# Antibody Fv variants against the chloroplastic ATP synthase epsilon chain

The target was the chloroplastic ATP synthase epsilon chain from Gunneridae: MTLHLCVLTPNRIVWDSEVEEIILSTNSGQIGVLRNHAPIATAVDIGILRIRLKGQWSTMALMGGLARIGNNKIIILVNDAEKSSDIDPQEARQTLETAEANSRKAEGKRKRIEADLALRRARTRVEVINFIS

The starting Fv, its heavy (HC) and light (LC) chains each numbered sequentially, was: VH: EVQLVQSGAEVKKPGASVKVSCKASGYTFTEDVMHWVRQAPGQGLEWIGYIFPVFNVATYRRKFQGRVTMTADTSTSTVYMELSSLRSEDTAVYYCARLILTVFYLVLDYWGQGTLVTVSS VL: DVQVTQSPSSLSASVGDRVTITCRSSQSLYTSYLGNLLSWYLHKPGKAPQLLIYEASNRFSGVPDRFSGSGSGTDFTLTISSLQPEDFATYYCQQGLYAPNTFGQGTKVEIK

Nothing here was measured experimentally; all structures and binding effects are computational predictions.

## Design 1: HC L99V and LC P100N

The predicted affinity of the variant carrying HC L99V and LC P100N seemed about the same as that of the starting Fv, the first baseline. HC L99, in CDR-H3, had only grazed target L77, and the shorter valine made no steady contact. In CDR-L3, LC N100 just reached target P10, where the proline had had no stable partner.

Elsewhere, HC F55 settled against target N27 and LC S32 hydrogen-bonded to target H4, without net benefit. Neither substitution was kept.

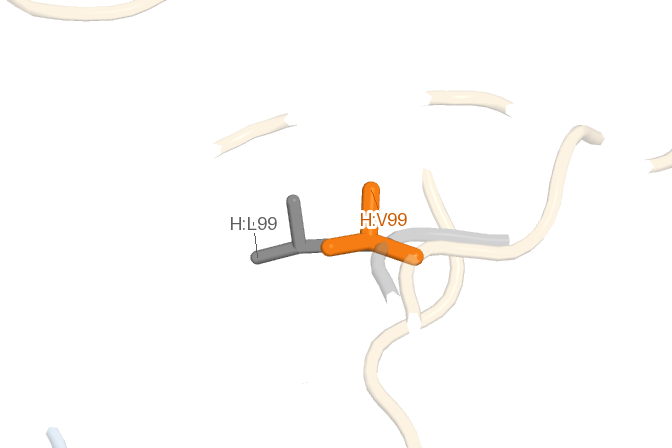
HC L99V, with the old side chain in gray overlaid on the new in orange; target residues, blue in close-ups, are too distant to appear here. These views use one predicted model apiece and draw its polar contacts as dashes; some don't hold up in repeat predictions, and the text doesn't count them.

## Design 2: HC D32N

Of the baseline and the HC D32N variant, the better predicted binder was the variant. This CDR-H1 residue lightly brushed target L66 both before and after, so the contacts did not explain the gain. Asparagine is nearly the same shape as aspartate, and one possibility is that a neutral group cost less to desolvate beside a leucine. HC D32N joined the baseline.

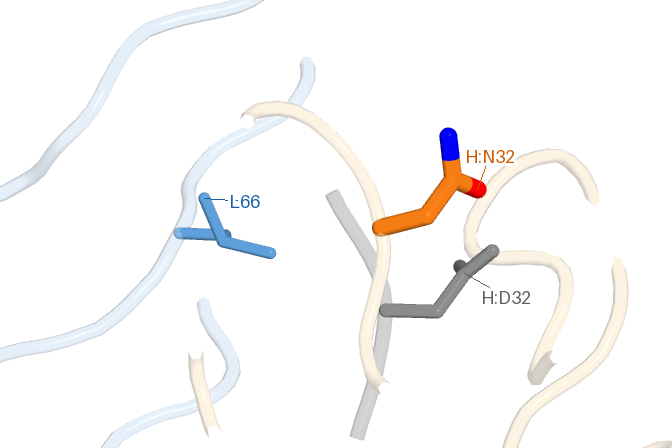
HC D32N beside target L66.

## Design 3: LC L34F

When LC L34F was introduced, predicted binding improved greatly. The CDR-L1 leucine had rested against target I75, whereas phenylalanine spanned both I75 and L8. These strand residues offer a hydrophobic surface, which the broader ring probably covered more completely.

The rest of the interface adjusted too. Target R68 gained a backbone hydrogen bond with HC E31 and contact with HC L101, and LC Y33 met target C6, while LC Y98 left target N11 and R12. The substitution was carried forward.

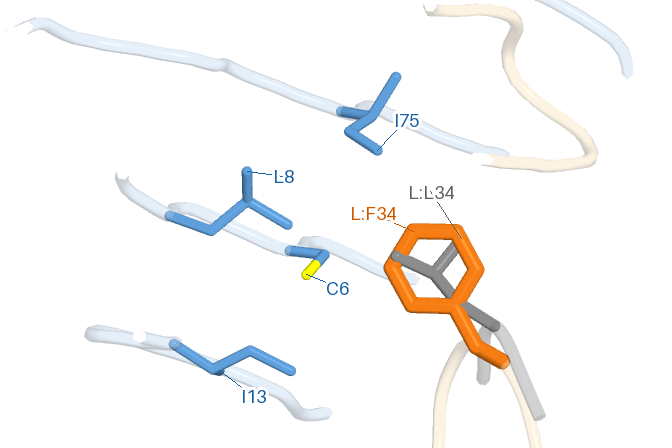
LC L34F with target C6, L8, I13 and I75.

## Design 4: LC L97V

With LC L97V, computed affinity appeared level with the baseline's. The CDR-L3 leucine had lain against target I13; valine only skimmed N11, R12 and I13, and LC F34 lost its contact with target L8. Since these losses cost so little, the L8 contact alone may not account for the advantage of LC F34. The baseline retained LC L97.

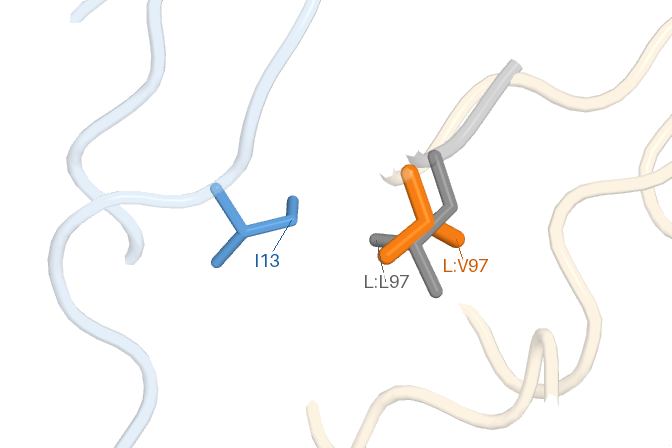
LC L97V next to target I13.

## Design 5: HC V57Y and HC F104D

Between the baseline and the variant with HC V57Y and HC F104D, the prediction favored the variant. In CDR-H2, HC V57 had contacted target N79. Tyrosine reached farther, hydrogen-bonding to target D45 and lying against I46, M63, G64 and the helical L117, a mixed surface suited to a ring with a polar tip.

In CDR-H3, HC F104 had leaned on target N71, and the aspartate instead formed a salt bridge with target K73. Both changes made chemical sense, but their contributions could not be separated. Both entered the baseline.

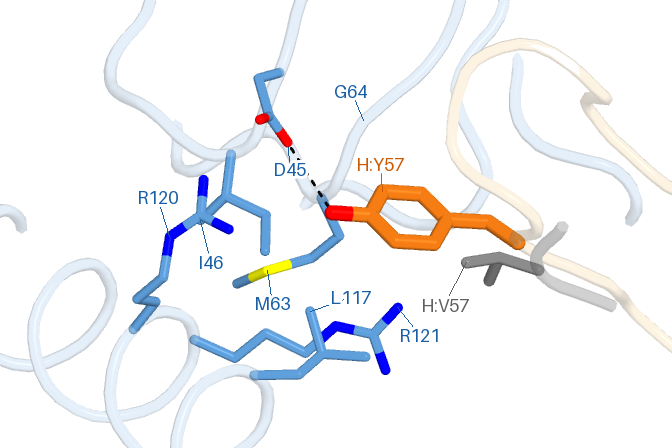
HC V57Y among target D45, I46, M63, G64, L117, R120 and R121.

## Design 6: HC L101D and LC Y33H

Introducing HC L101D and LC Y33H weakened modelled binding severely. HC L101, in CDR-H3, had made a backbone hydrogen bond to target R68 and nestled against R68 and I75. Aspartate formed a salt bridge with R68 but gave up that nonpolar packing. In CDR-L1, LC H33 preserved the tyrosine's contacts with target H4, C6 and K73 but lost I74 and I75.

Even new hydrogen bonds to target R68, from HC N32 and the backbone at HC I100 and HC T102, did not compensate. Both substitutions withdrew from target I75, so lost hydrophobic burial was a plausible cause, though neither could be blamed individually. Both were dropped.

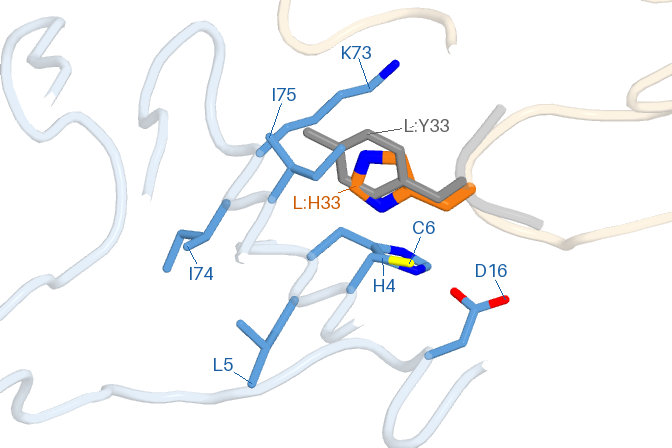
LC Y33H with target H4, L5, C6, D16, K73, I74 and I75.

## Design 7: HC L101I

The HC L101I variant seemingly matched the baseline in predicted affinity. Isoleucine stayed against target R68 and I75 and added L77, though the backbone hydrogen bond to R68 disappeared, as did the contact between LC A99 and target N11. Either aliphatic isomer apparently served this patch, and the leucine stayed.

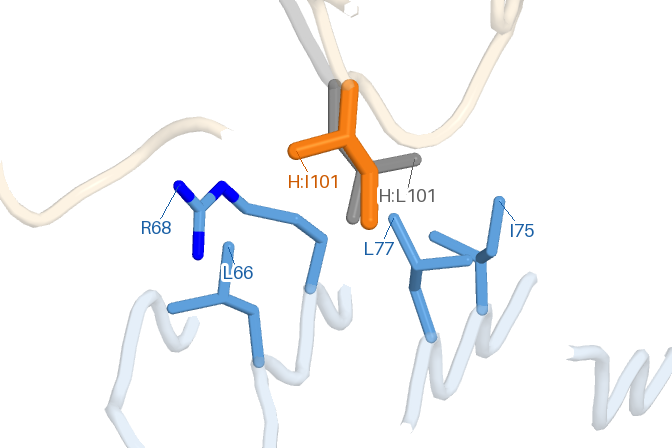
HC L101I with target L66, R68, I75 and L77.

## Design 8: HC A58Y

Of the baseline and the HC A58Y variant, neither was computed to bind better. The CDR-H2 alanine had made glancing contact with target N79. With tyrosine there, a backbone hydrogen bond to N79 appeared, and LC Y33 picked up target L5. The ring itself found no steady partner, which may explain why the substitution brought no gain. It was not retained.

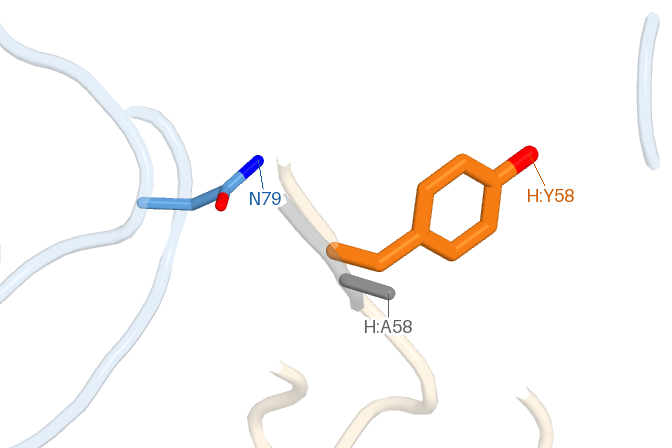
HC A58Y near target N79.

## Design 9: LC F34D

When LC F34D was placed in the baseline, predicted binding weakened. The phenylalanine had covered target L8 and I75; aspartate abandoned both and only just reached K73, without forming a salt bridge. Together with the leucine comparison, this suggested that the site rewarded a large hydrophobic side chain, and that a nearby lysine was not enough to accommodate a carboxylate. LC F34 remained.

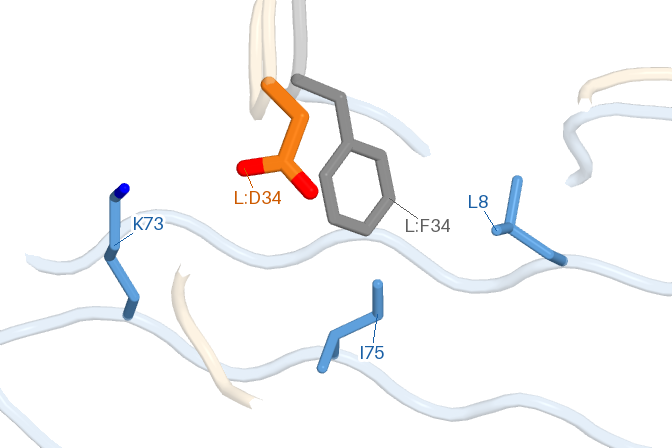
LC F34D with target L8, K73 and I75.

## Design 10: LC N101F

The modelled affinity of the LC N101F variant appeared higher than the baseline's. This CDR-L3 asparagine had had no persistent target contact, and phenylalanine merely grazed target P10. Meanwhile, LC Y98 replaced LC A99 against target N11.

Such small changes did not readily explain the result. The ring may have supported the loop or its packing against the heavy chain, but that is conjecture. LC N101F was carried forward.

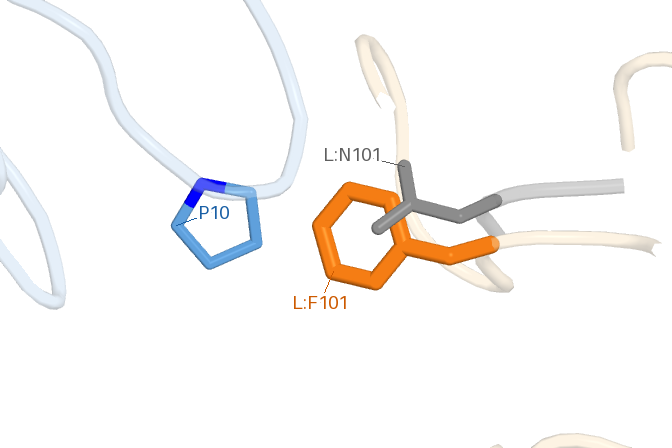
LC N101F near target P10.

## Design 11: HC T59L

Comparing the baseline with the HC T59L variant, the prediction preferred neither. Threonine and leucine both sat against target P10 from CDR-H2, so the hydroxyl seemed dispensable. HC Y50 gained a hydrogen bond to target N79, LC F101 engaged P10 more fully, and target D16 exchanged a backbone hydrogen bond with LC Y33 for a hydrogen bond with LC S32. The baseline kept its threonine.

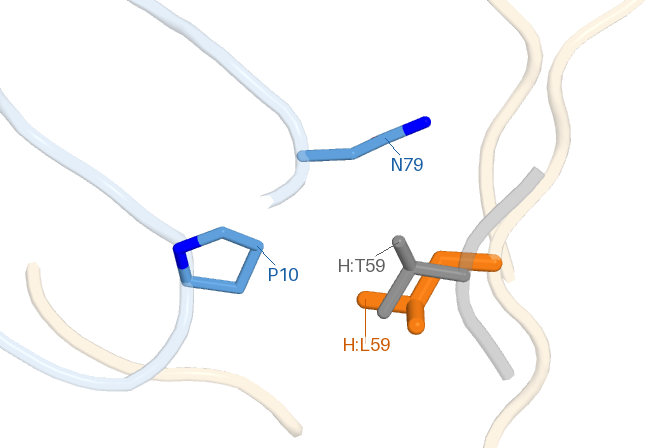
HC T59L with target P10 and N79.

## Design 12: LC S32N

Adding LC S32N left computed binding essentially unchanged. Both serine and asparagine at this CDR-L1 position made a backbone hydrogen bond to target D16. A main-chain interaction would be expected to tolerate an exchange between small polar side chains. The serine was retained.

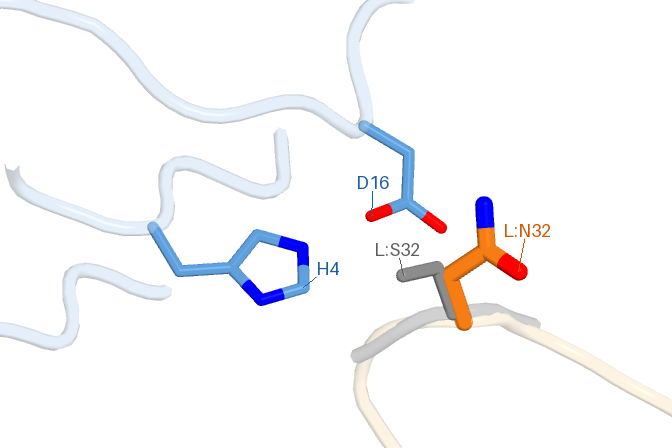
LC S32N with target H4 and D16.

## Design 13: HC Y57R and LC Y30G

With HC Y57R and LC Y30G together, predicted affinity seemed much the same as the baseline's. Arginine turned the hydrogen bond with target D45 into a salt bridge and still lay against L117, but it lost I46 and G64 and brought its positive charge near target R120. In CDR-L1, glycine removed the marginal contact of LC Y30 with target I13.

Elsewhere, HC Y50 and LC S32 gained hydrogen bonds to target N79 and D16, respectively, and HC F55 met target G64. Against that, HC F52 lost target L77 and V78, and HC T59 lost target P10. Gains and losses may have cancelled, and neither substitution was kept.

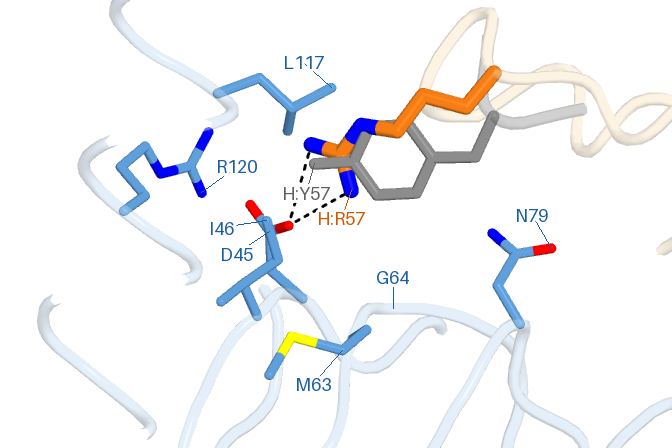
HC Y57R among target D45, I46, M63, G64, N79, L117 and R120.

## Design 14: HC V54F

Of the baseline and the HC V54F variant, the stronger predicted binder was the baseline. The CDR-H2 valine had rested on target A43, and phenylalanine kept that contact while adding target N27. The contacts alone therefore gave no reason for the decline. The ring may have been too bulky, or may have shielded the polar N27 amide without offering it a hydrogen bond. The valine stayed.

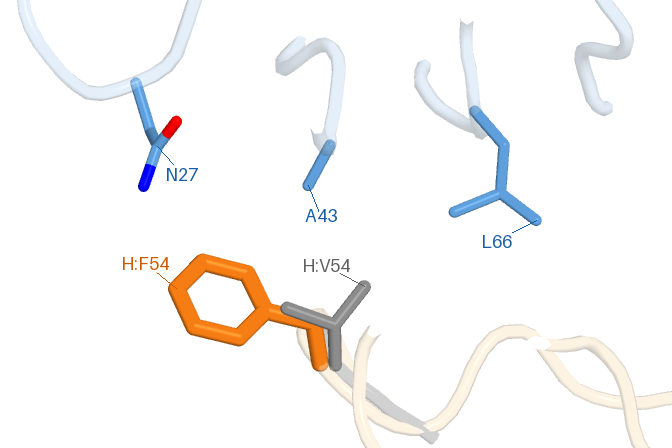
HC V54F with target N27, A43 and L66.

## Design 15: HC N32W

When HC N32W was introduced, modelled binding hardly changed. Despite its size, tryptophan only skirted target L66, as asparagine had, and lightly touched R68. That such different neutral residues fared alike, while aspartate fared worse than asparagine, supported the inference that shedding the negative charge was what mattered here. HC N32 was retained.

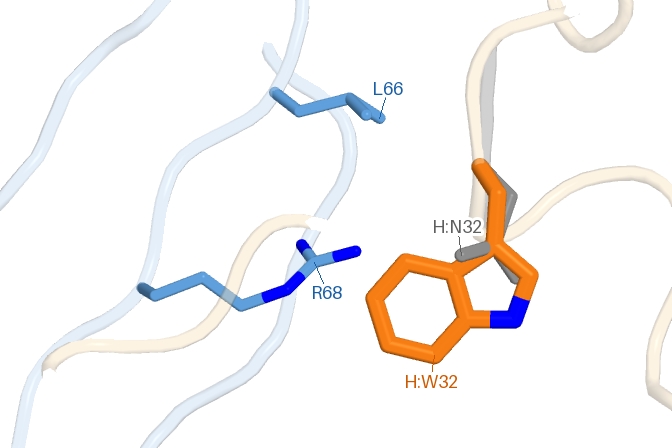
HC N32W beside target L66 and R68.

## The combined design: HC D32N, V57Y and F104D with LC L34F and N101F

The best design overall was design 10, which was predicted to bind far better than the starting Fv and had a confidently modelled interface.

Its sequence was: VH: EVQLVQSGAEVKKPGASVKVSCKASGYTFTENVMHWVRQAPGQGLEWIGYIFPVFNYATYRRKFQGRVTMTADTSTSTVYMELSSLRSEDTAVYYCARLILTVDYLVLDYWGQGTLVTVSS VL: DVQVTQSPSSLSASVGDRVTITCRSSQSLYTSYFGNLLSWYLHKPGKAPQLLIYEASNRFSGVPDRFSGSGSGTDFTLTISSLQPEDFATYYCQQGLYAPFTFGQGTKVEIK

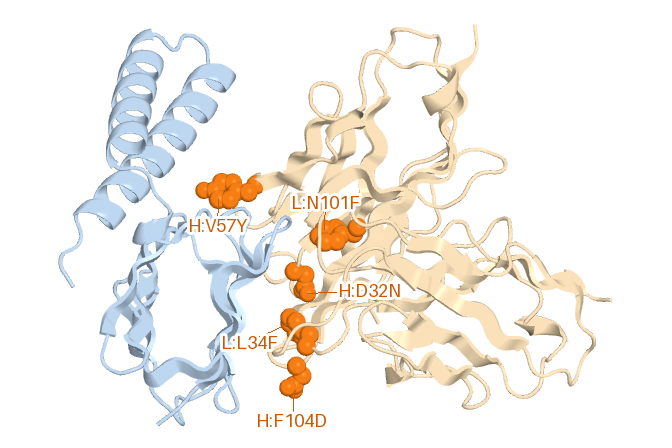
The final complex, with the target in pale blue, the binder in pale orange and side chains that differ from the start as orange spheres.

## What this target wants from a binder

The predictions favored hydrophobic coverage of the target's strands, particularly around I75. That meant phenylalanine at LC 34, leucine or isoleucine at HC 101, and LC Y33 extending across target H4, C6 and K73 to I75. Alongside, HC F52 covered target G65, L66 and L77 to N79, and HC F55 covered A43 to D45, although neither aromatic was varied.

Around this core, the favored design paired HC Y57 with target D45 and HC D104 with target K73, a benefit seen only jointly. At HC 57, a long side chain reaching both target D45 and L117 appeared suitable. The predictions also preferred a neutral residue at HC 32 and phenylalanine at LC 101, despite little direct contact from either.

They disfavored aspartate at LC 34, phenylalanine in place of the compact valine at HC 54, and the combination of HC L101D with LC Y33H. The substitutions tried at HC 58, HC 59, LC 32 and LC 97 made little difference. Above all, the predictions argued against giving up hydrophobic coverage around target I75 in exchange for extra salt bridges or hydrogen bonds.